# Interface changes in a nanobody designed against a SnoaL-like protein

The target was a SnoaL-like domain-containing protein from Hymenobacter.

Target sequence: MNTPTALLAPVSPPSSDPLAQTARRVFQHLLLGFQTADLAAVLACFTEDATIEYPYAPQIGSATRLDGKPAIGQYLQHALQGMPTLIFSQLHFAHDVAQGIHWAEVHCEAPVPGTDRTYRQDYVMRFELRGEQIRHHREYWNQLAAREAFGGPEEARQLFTPTAPTL

Starting nanobody, numbered sequentially along the chain: QVQLQESGGGLVQAGGSLRLSCAASGSISRIYFAGWYRQAPGKLRELVAAILSSDRIFYADSVKGRFTISRDNAKNTVYLQMNSLKAEDTAVYYCNAAIQEGKKGERYWGQGTQVTVSS

A model of the two together, with the target as the first chain:
Amino acid sequence: MNTPTALLAPVSPPSSDPLAQTARRVFQHLLLGFQTADLAAVLACFTEDATIEYPYAPQIGSATRLDGKPAIGQYLQHALQGMPTLIFSQLHFAHDVAQGIHWAEVHCEAPVPGTDRTYRQDYVMRFELRGEQIRHHREYWNQLAAREAFGGPEEARQLFTPTAPTL
Amino acid sequence: QVQLQESGGGLVQAGGSLRLSCAASGSISRIYFAGWYRQAPGKLRELVAAILSSDRIFYADSVKGRFTISRDNAKNTVYLQMNSLKAEDTAVYYCNAAIQEGKKGERYWGQGTQVTVSS
């Protein structure tokens, strides 16, 4: 029997470590959940007391931390309504199995609702498991890519122009 | 509400062709994502092909060169032309679209259409 073709195959070499193998499988199911817009499948990847952090979100005043699966569910339900599909590629893993810390890099493309633009992002994610679920997830993403896709190129340029906008 | 209706599935011999259609009806302002997914028994649902924008199309590696996705905006219909079919293509095929209804965008699934490729 062949391995499931629905899971995004990493470009990283296989690991013989059982903890790394588990981390890879859990993360691949998370990506599939997002790719199929299946909120229940996404939430099943997290423990009930899981946390998510977004360290770069504070630059725009957004929430930087979600505590518990109910808060994660509410946030992701809203996000998935606004971003119907995330298409992932170029999945790379790095593992510190002694500390139980796993890293992933993954490219993402998604149509931007109401436009003909495509959001393009390269994520770096750090996660820790309990059993076969994510206990702690930390996600880094490029805010300029998000602003360019959802606010347009002019809004992105204005953020980085030394002459701040005059209102 | 928006409804998606798939058609075109069936039984076909290996090497044959099928054309799937997915027609969207209801209060449709814009379709800004359309895709075909498939799910074989005992396997996970996978994305096969998608139209992400007017000039961005995705194909899974397993179908590149054999399958072609297209759409007819006047009919709110998306098509999947499947050529050189293999036994491994046997699955239920699901249409999925992200559709703007007035001021809201929602994601919809069809009920699925069976494709069976015999050798």

All structures and outcomes described here were predicted by a model, and none was measured in an experiment.

## The binder's CDR2 and CDR3 loops

Round 1 made the swap S53D in the binder's CDR2, which was predicted to impair binding. It replaced a small, neutral hydroxyl side chain with a negatively charged one. Neither the starting nanobody nor the variant could be placed on the target with confidence, so no contact accounted for the loss. The starting sequence remained the best design so far.

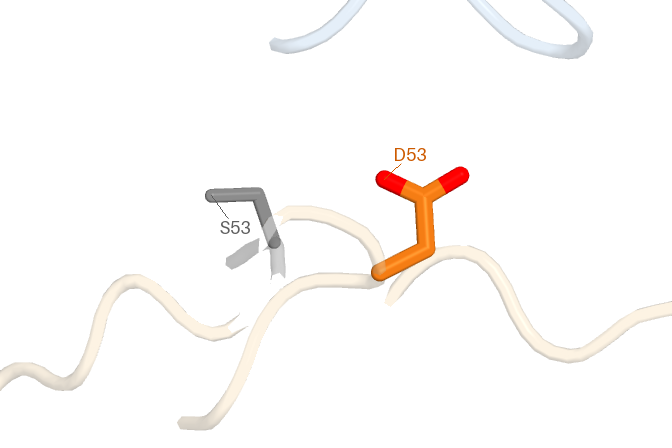
The S53D swap, with the old binder laid onto the new pose, the old side chain in gray and the new one in orange; target residues, blue in the close-ups, were too distant to draw here. Here and below, any dashes link polar atoms that lie close in one sampled model; some don't hold up in repeat predictions, and the text doesn't count them.

Round 2 combined L52F in CDR2 with K103G in CDR3, and the pair came out behind in the prediction. One swap exchanged a branched aliphatic side chain for an aromatic ring, while the other removed a positive charge and loosened the backbone. The binder's placement stayed uncertain, and this round could not separate the two effects. The pair was dropped.

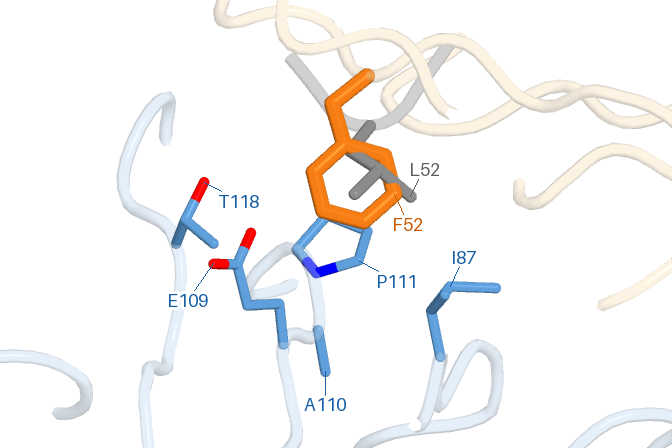
The binder's L52F swap, shown with target residues I87, E109, A110, P111 and T118.

In round 3, the CDR2 swap I57T gave a design that was expected to be a weaker binder. Threonine kept the branched shape of isoleucine but was smaller and more polar. Without a dependable model of either complex, it was unclear whether that mattered to the interface or to the nanobody's own structure. Isoleucine was retained.

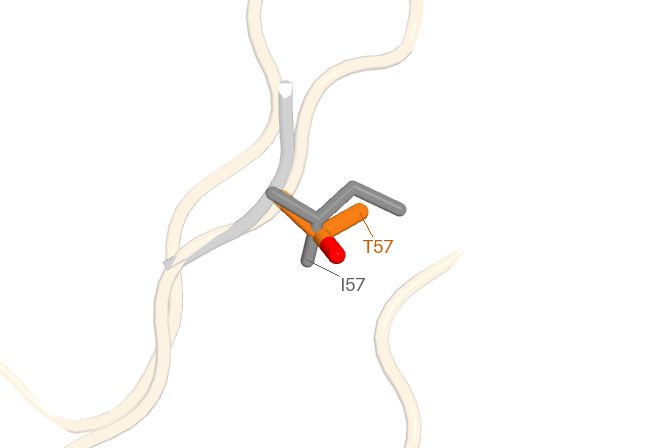
The I57T swap, with the old binder laid onto the new pose and no target residue near enough to draw.

## CDR1 and its neighbouring loops

Round 4 paired Y32R in CDR1 with G105Y in CDR3 and was expected to reduce affinity. CDR1 traded an aromatic ring for a long, positively charged side chain, and CDR3 received a bulky ring in place of a flexible glycine. No reliable binding arrangement emerged to explain the result, and neither swap was kept.

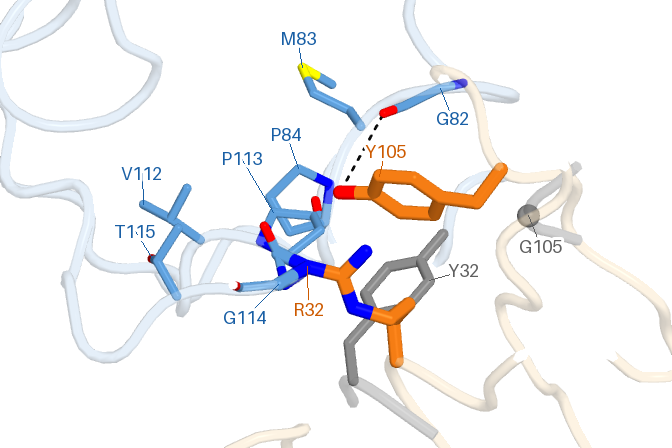
The binder's Y32R and G105Y swaps, with the target's G82 to P84 and V112 to T115.

Round 5 made two CDR1 swaps, R30Y and Y32F, and the variant was predicted to bind more weakly than the starting nanobody. The loop became more hydrophobic, losing a charge at position 30 and a hydroxyl at position 32. This did not settle the binder onto any particular patch of the target, and both original residues stayed.

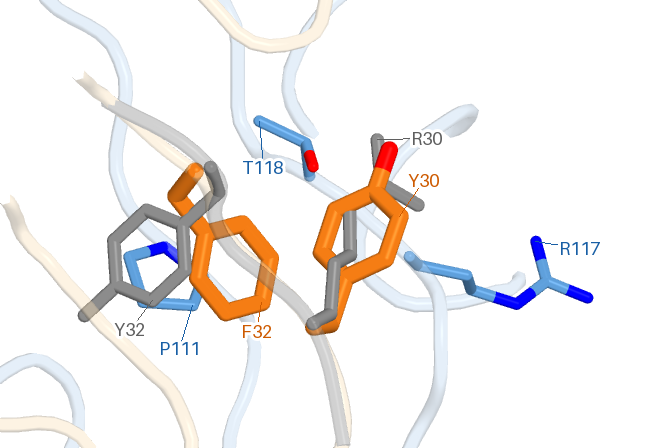
The binder's R30Y and Y32F swaps, with the old binder laid onto the new pose and target residues P111, R117 and T118 drawn.

Round 6 tested the CDR3 swap K103G alone, and it came out behind in the prediction. There were again no trustworthy contacts to compare, so the lost charge and the added flexibility were both possible causes. Lysine was retained. The result did suggest that K103G could have contributed to the setback in round 2.

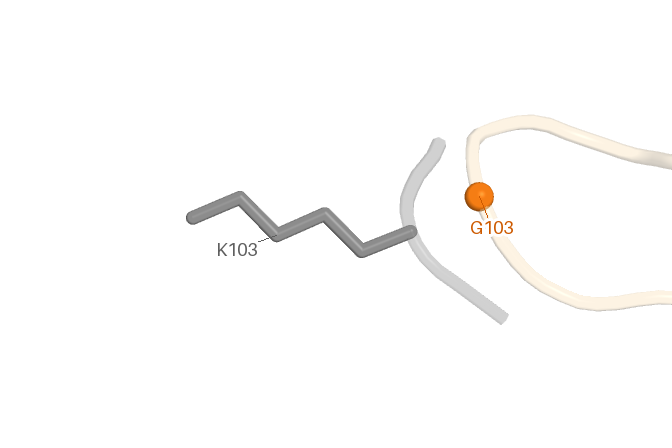
The K103G swap, with no target residue close enough to be shown.

In round 7, R30S and F33S together were predicted to impair binding. Two large CDR1 side chains, one charged and one aromatic, were cut back to serine. That plausibly left the loop with less surface to offer, although the complex was too uncertain to show it. The starting sequence was still the best design so far.

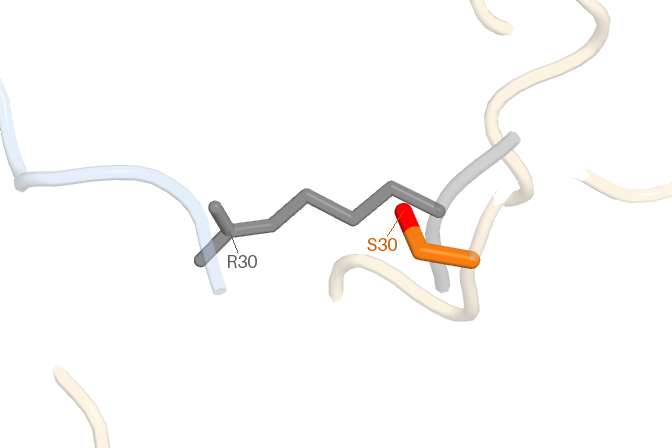
The R30S swap, with the old binder superimposed on the new pose and no target residue within drawing distance.

Round 8 introduced S53Y in CDR2 and R107L in CDR3, giving what was expected to be a weaker binder. Both swaps added nonpolar surface, and the second also removed a charged group able to donate several hydrogen bonds. The binder's position remained unresolved, so the loss could not be traced to a contact or to either swap. Both were discarded.

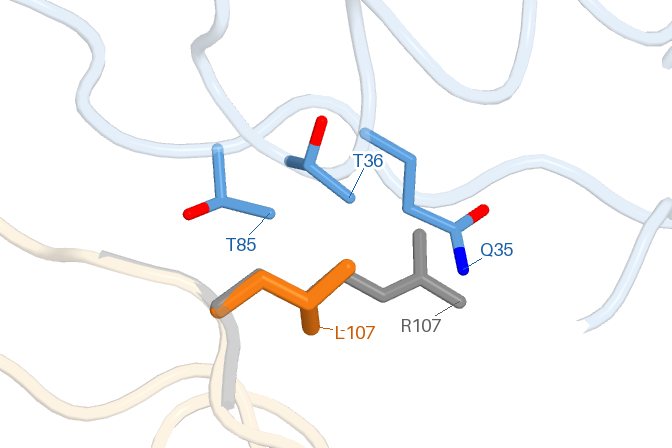
The binder's R107L swap, with the old binder laid onto the new pose, alongside target residues Q35, T36 and T85.

Round 9 made the single CDR1 swap F33T, which was expected to reduce affinity and was not kept. As in round 7, a small hydroxyl-bearing residue had replaced the phenyl ring, but here the change stood alone. A reasonable inference was that position 33 benefited from a large hydrophobic side chain, though neither complex was defined well enough to show how.

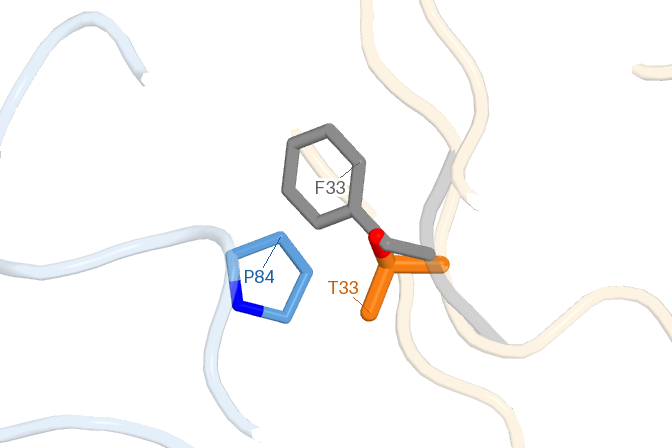
The binder's F33T swap and the target's P84, with the old binder laid onto the new pose.

With R30H and Y32V in round 10, the nanobody was predicted to bind more weakly. Histidine offered less reach than arginine and was likely to be mostly uncharged, while valine lacked the broad face of tyrosine. The modelled placement was too doubtful to say which loss mattered, and CDR1 was left as it had been.

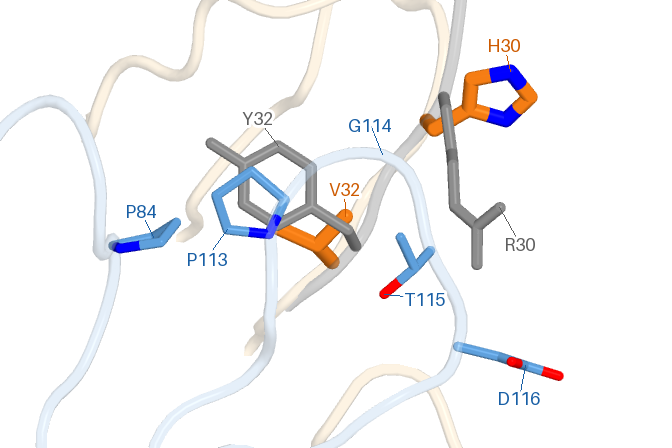
The binder's R30H and Y32V swaps, with target residues P84 and P113 to D116.

Round 11 combined Y32Q in CDR1 with S54R in CDR2 and came out behind in the prediction. A flexible amide replaced the aromatic ring, and a long cationic side chain replaced a small serine. No credible interface was available to explain the outcome, and the pair was set aside. Every replacement of Y32 up to this point had fared poorly, but always in company with another swap.

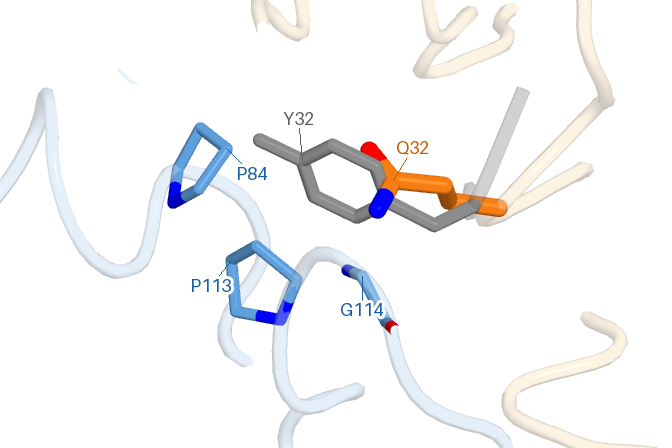
The binder's Y32Q swap, shown with target residues P84, P113 and G114.

In round 12, R30G alone was predicted to impair binding. Glycine removed this CDR1 side chain entirely and gave the backbone more freedom. Taken with rounds 5, 7 and 10, the result suggested that the charge or length of arginine was useful, although the unsettled complexes revealed no partner for it. The starting nanobody remained the best design so far.

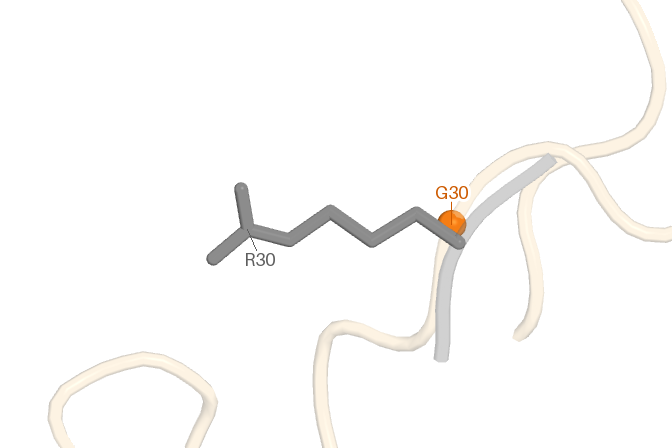
The R30G swap, with the old binder laid onto the new pose and no target residue close enough to appear.

## CDR3 and the target loop around P84

Round 13 made the adjacent CDR3 swaps G105N and E106V, and the resulting design was expected to be a far stronger binder. Unlike its parent, it took up a well-defined position on the target. The binder's new N105 rested against P84 in a target loop, whereas V106 made no consistent contact with the target.

Asparagine supplied a compact polar side chain where glycine had none, and it may also have restricted the loop's motion. Valine could have helped indirectly, by removing a negative charge or by favoring an extended backbone. Because the swaps arrived together, neither could be given the credit. Both were carried forward in the new best design so far.

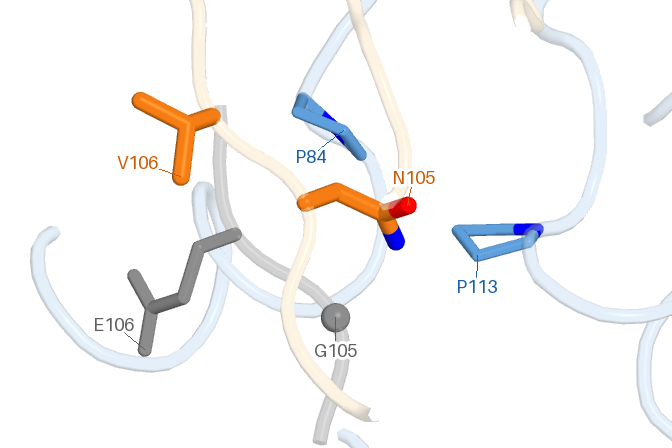
The binder's G105N and E106V swaps, with target residues P84 and P113.

## CDR2 and the target strands around I87

In round 14, the CDR2 swap F58A was predicted to impair binding severely. The binder's F58 had made no persistent contact with the target, yet once it was trimmed to a methyl group the nanobody could no longer be placed reliably. Direct contacts therefore did not explain the loss. The ring may instead have supported neighbouring binder residues and so helped to shape the binding surface. The round 13 design was retained.

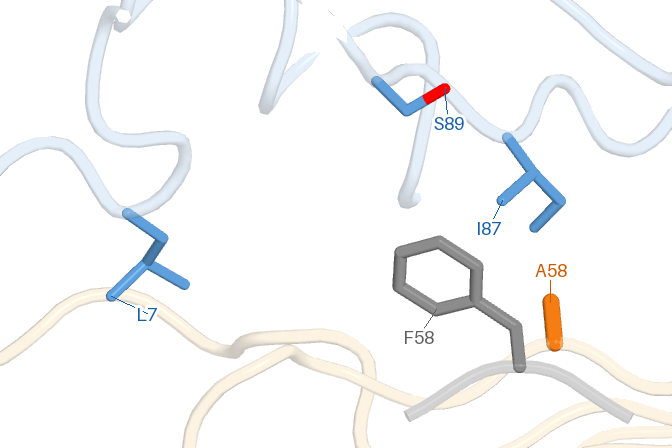
The binder's F58A swap, shown with target residues L7, I87 and S89.

Round 15 made the swap F58I at the same position, and this variant was predicted to bind more tightly than the round 13 design. Where phenylalanine had lacked a steady partner, isoleucine lay against I87 on a target strand. Elsewhere, the binder's Y32 gained a contact with the target's P84.

The three residues seen at position 58 suggested that it needed hydrophobic bulk of a suitable shape. Alanine was apparently too small and phenylalanine was tolerated, while the branched side chain of isoleucine seemed to fit the aliphatic surface of the target's I87 more closely. F58I joined G105N and E106V in the best design so far.

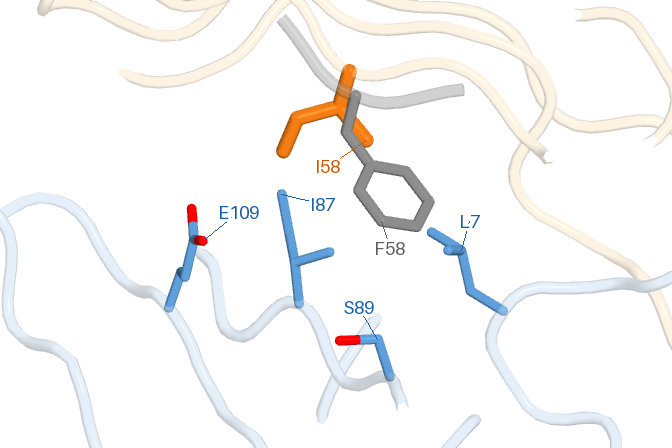
The binder's F58I swap, shown with target residues L7, I87, S89 and E109.

Round 16 added L52F in CDR2, which was expected to enhance affinity greatly. Leucine had touched only the target's I87. Phenylalanine kept that contact and extended across the target's E109, A110, P111 and T118, all in strands. Its broad, flat ring probably covered this surface more completely, meeting the nonpolar side chains as well as the carbon-rich parts of the glutamate and threonine.

The rest of the interface adjusted too. The binder's F33 gained a contact with the target's P111, its S54 with the target's D116, and its Q100 with the target's P113. In exchange, the binder's R30 and Y32 lost hydrogen bonds to the target backbone at T115 and G114, respectively, and its framework residue L44 no longer met the target's Q28. The swap was kept.

L52F had also been part of the losing pair in round 2. There it had been accompanied by K103G, which was unfavorable alone, and it had been made in a binder with no settled position. Either circumstance could have hidden its value.

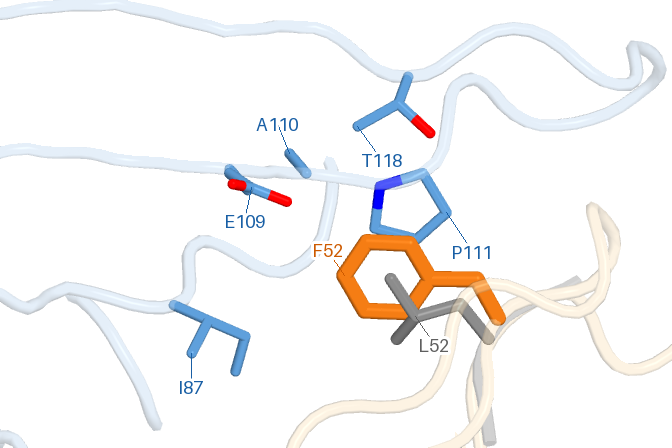
The binder's L52F swap among target residues I87, E109, A110, P111 and T118.

## The assembled interface

The best design overall was that of round 16, carrying L52F, F58I, G105N and E106V. It was predicted to bind far more tightly than the starting nanobody, and its interface was modelled with confidence.

Final sequence: QVQLQESGGGLVQAGGSLRLSCAASGSISRIYFAGWYRQAPGKLRELVAAIFSSDRIIYADSVKGRFTISRDNAKNTVYLQMNSLKAEDTAVYYCNAAIQEGKKNVRYWGQGTQVTVSS

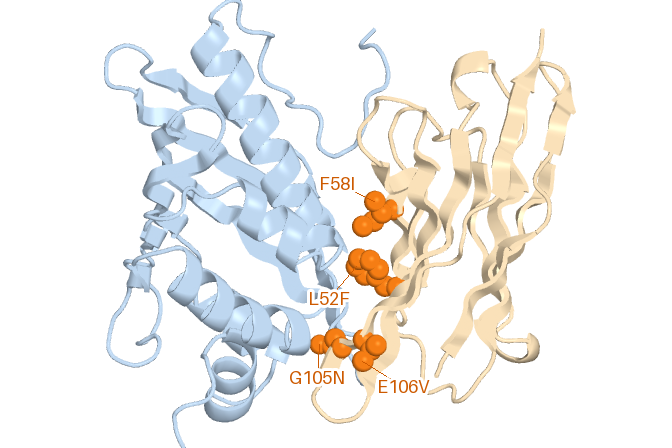
The whole final complex, with the target in pale blue, the binder in pale orange and the side chains that differ from the start as orange spheres.

The predictions favored a binder that covered the target's I87 and P111 with large hydrophobic side chains. An aromatic ring at binder position 52 and a branched aliphatic residue at 58 were each supported by a single swap. The binder's F33 and L47 also gathered around the target's I87, while its Y32 lay against the target prolines P84, P111 and P113 and hydrogen-bonded to the backbone of T85.

Along the target's L80 to P84, the favored design used polar side chains to engage the backbone. The binder's N105 formed hydrogen bonds to the main chain of G82 and M83, with a backbone-to-backbone bond to Q81, and its R107 bonded to the main chain of L80, M83 and P84. Asparagine at 105 was supported only as a pair with valine at 106.

Positive binder residues met the target's acidic ones, with R30 forming a salt bridge to D116 and R56 to E109, although R56 also sat near the like charge of the target's R120. The nanobody framework extended the interface onto helical target residues, with Y37 meeting Q35 and T36, L44 meeting H29 and L32, and W109 meeting T36. R56 and these framework positions were never varied, so their roles rested on the modelled structure alone.

The predictions disfavored alanine at binder position 58, threonine at 33 or 57, glycine at 30 or 103, and aspartate at 53. All but the first were judged while the binder's placement was uncertain, which made them less secure guides to the final interface. Overall, the predictions favored keeping the arginine and aromatic residues of CDR1, fitting hydrophobic bulk in CDR2 to the target's strands, and offering hydrogen-bond donors from CDR3 to its exposed backbone.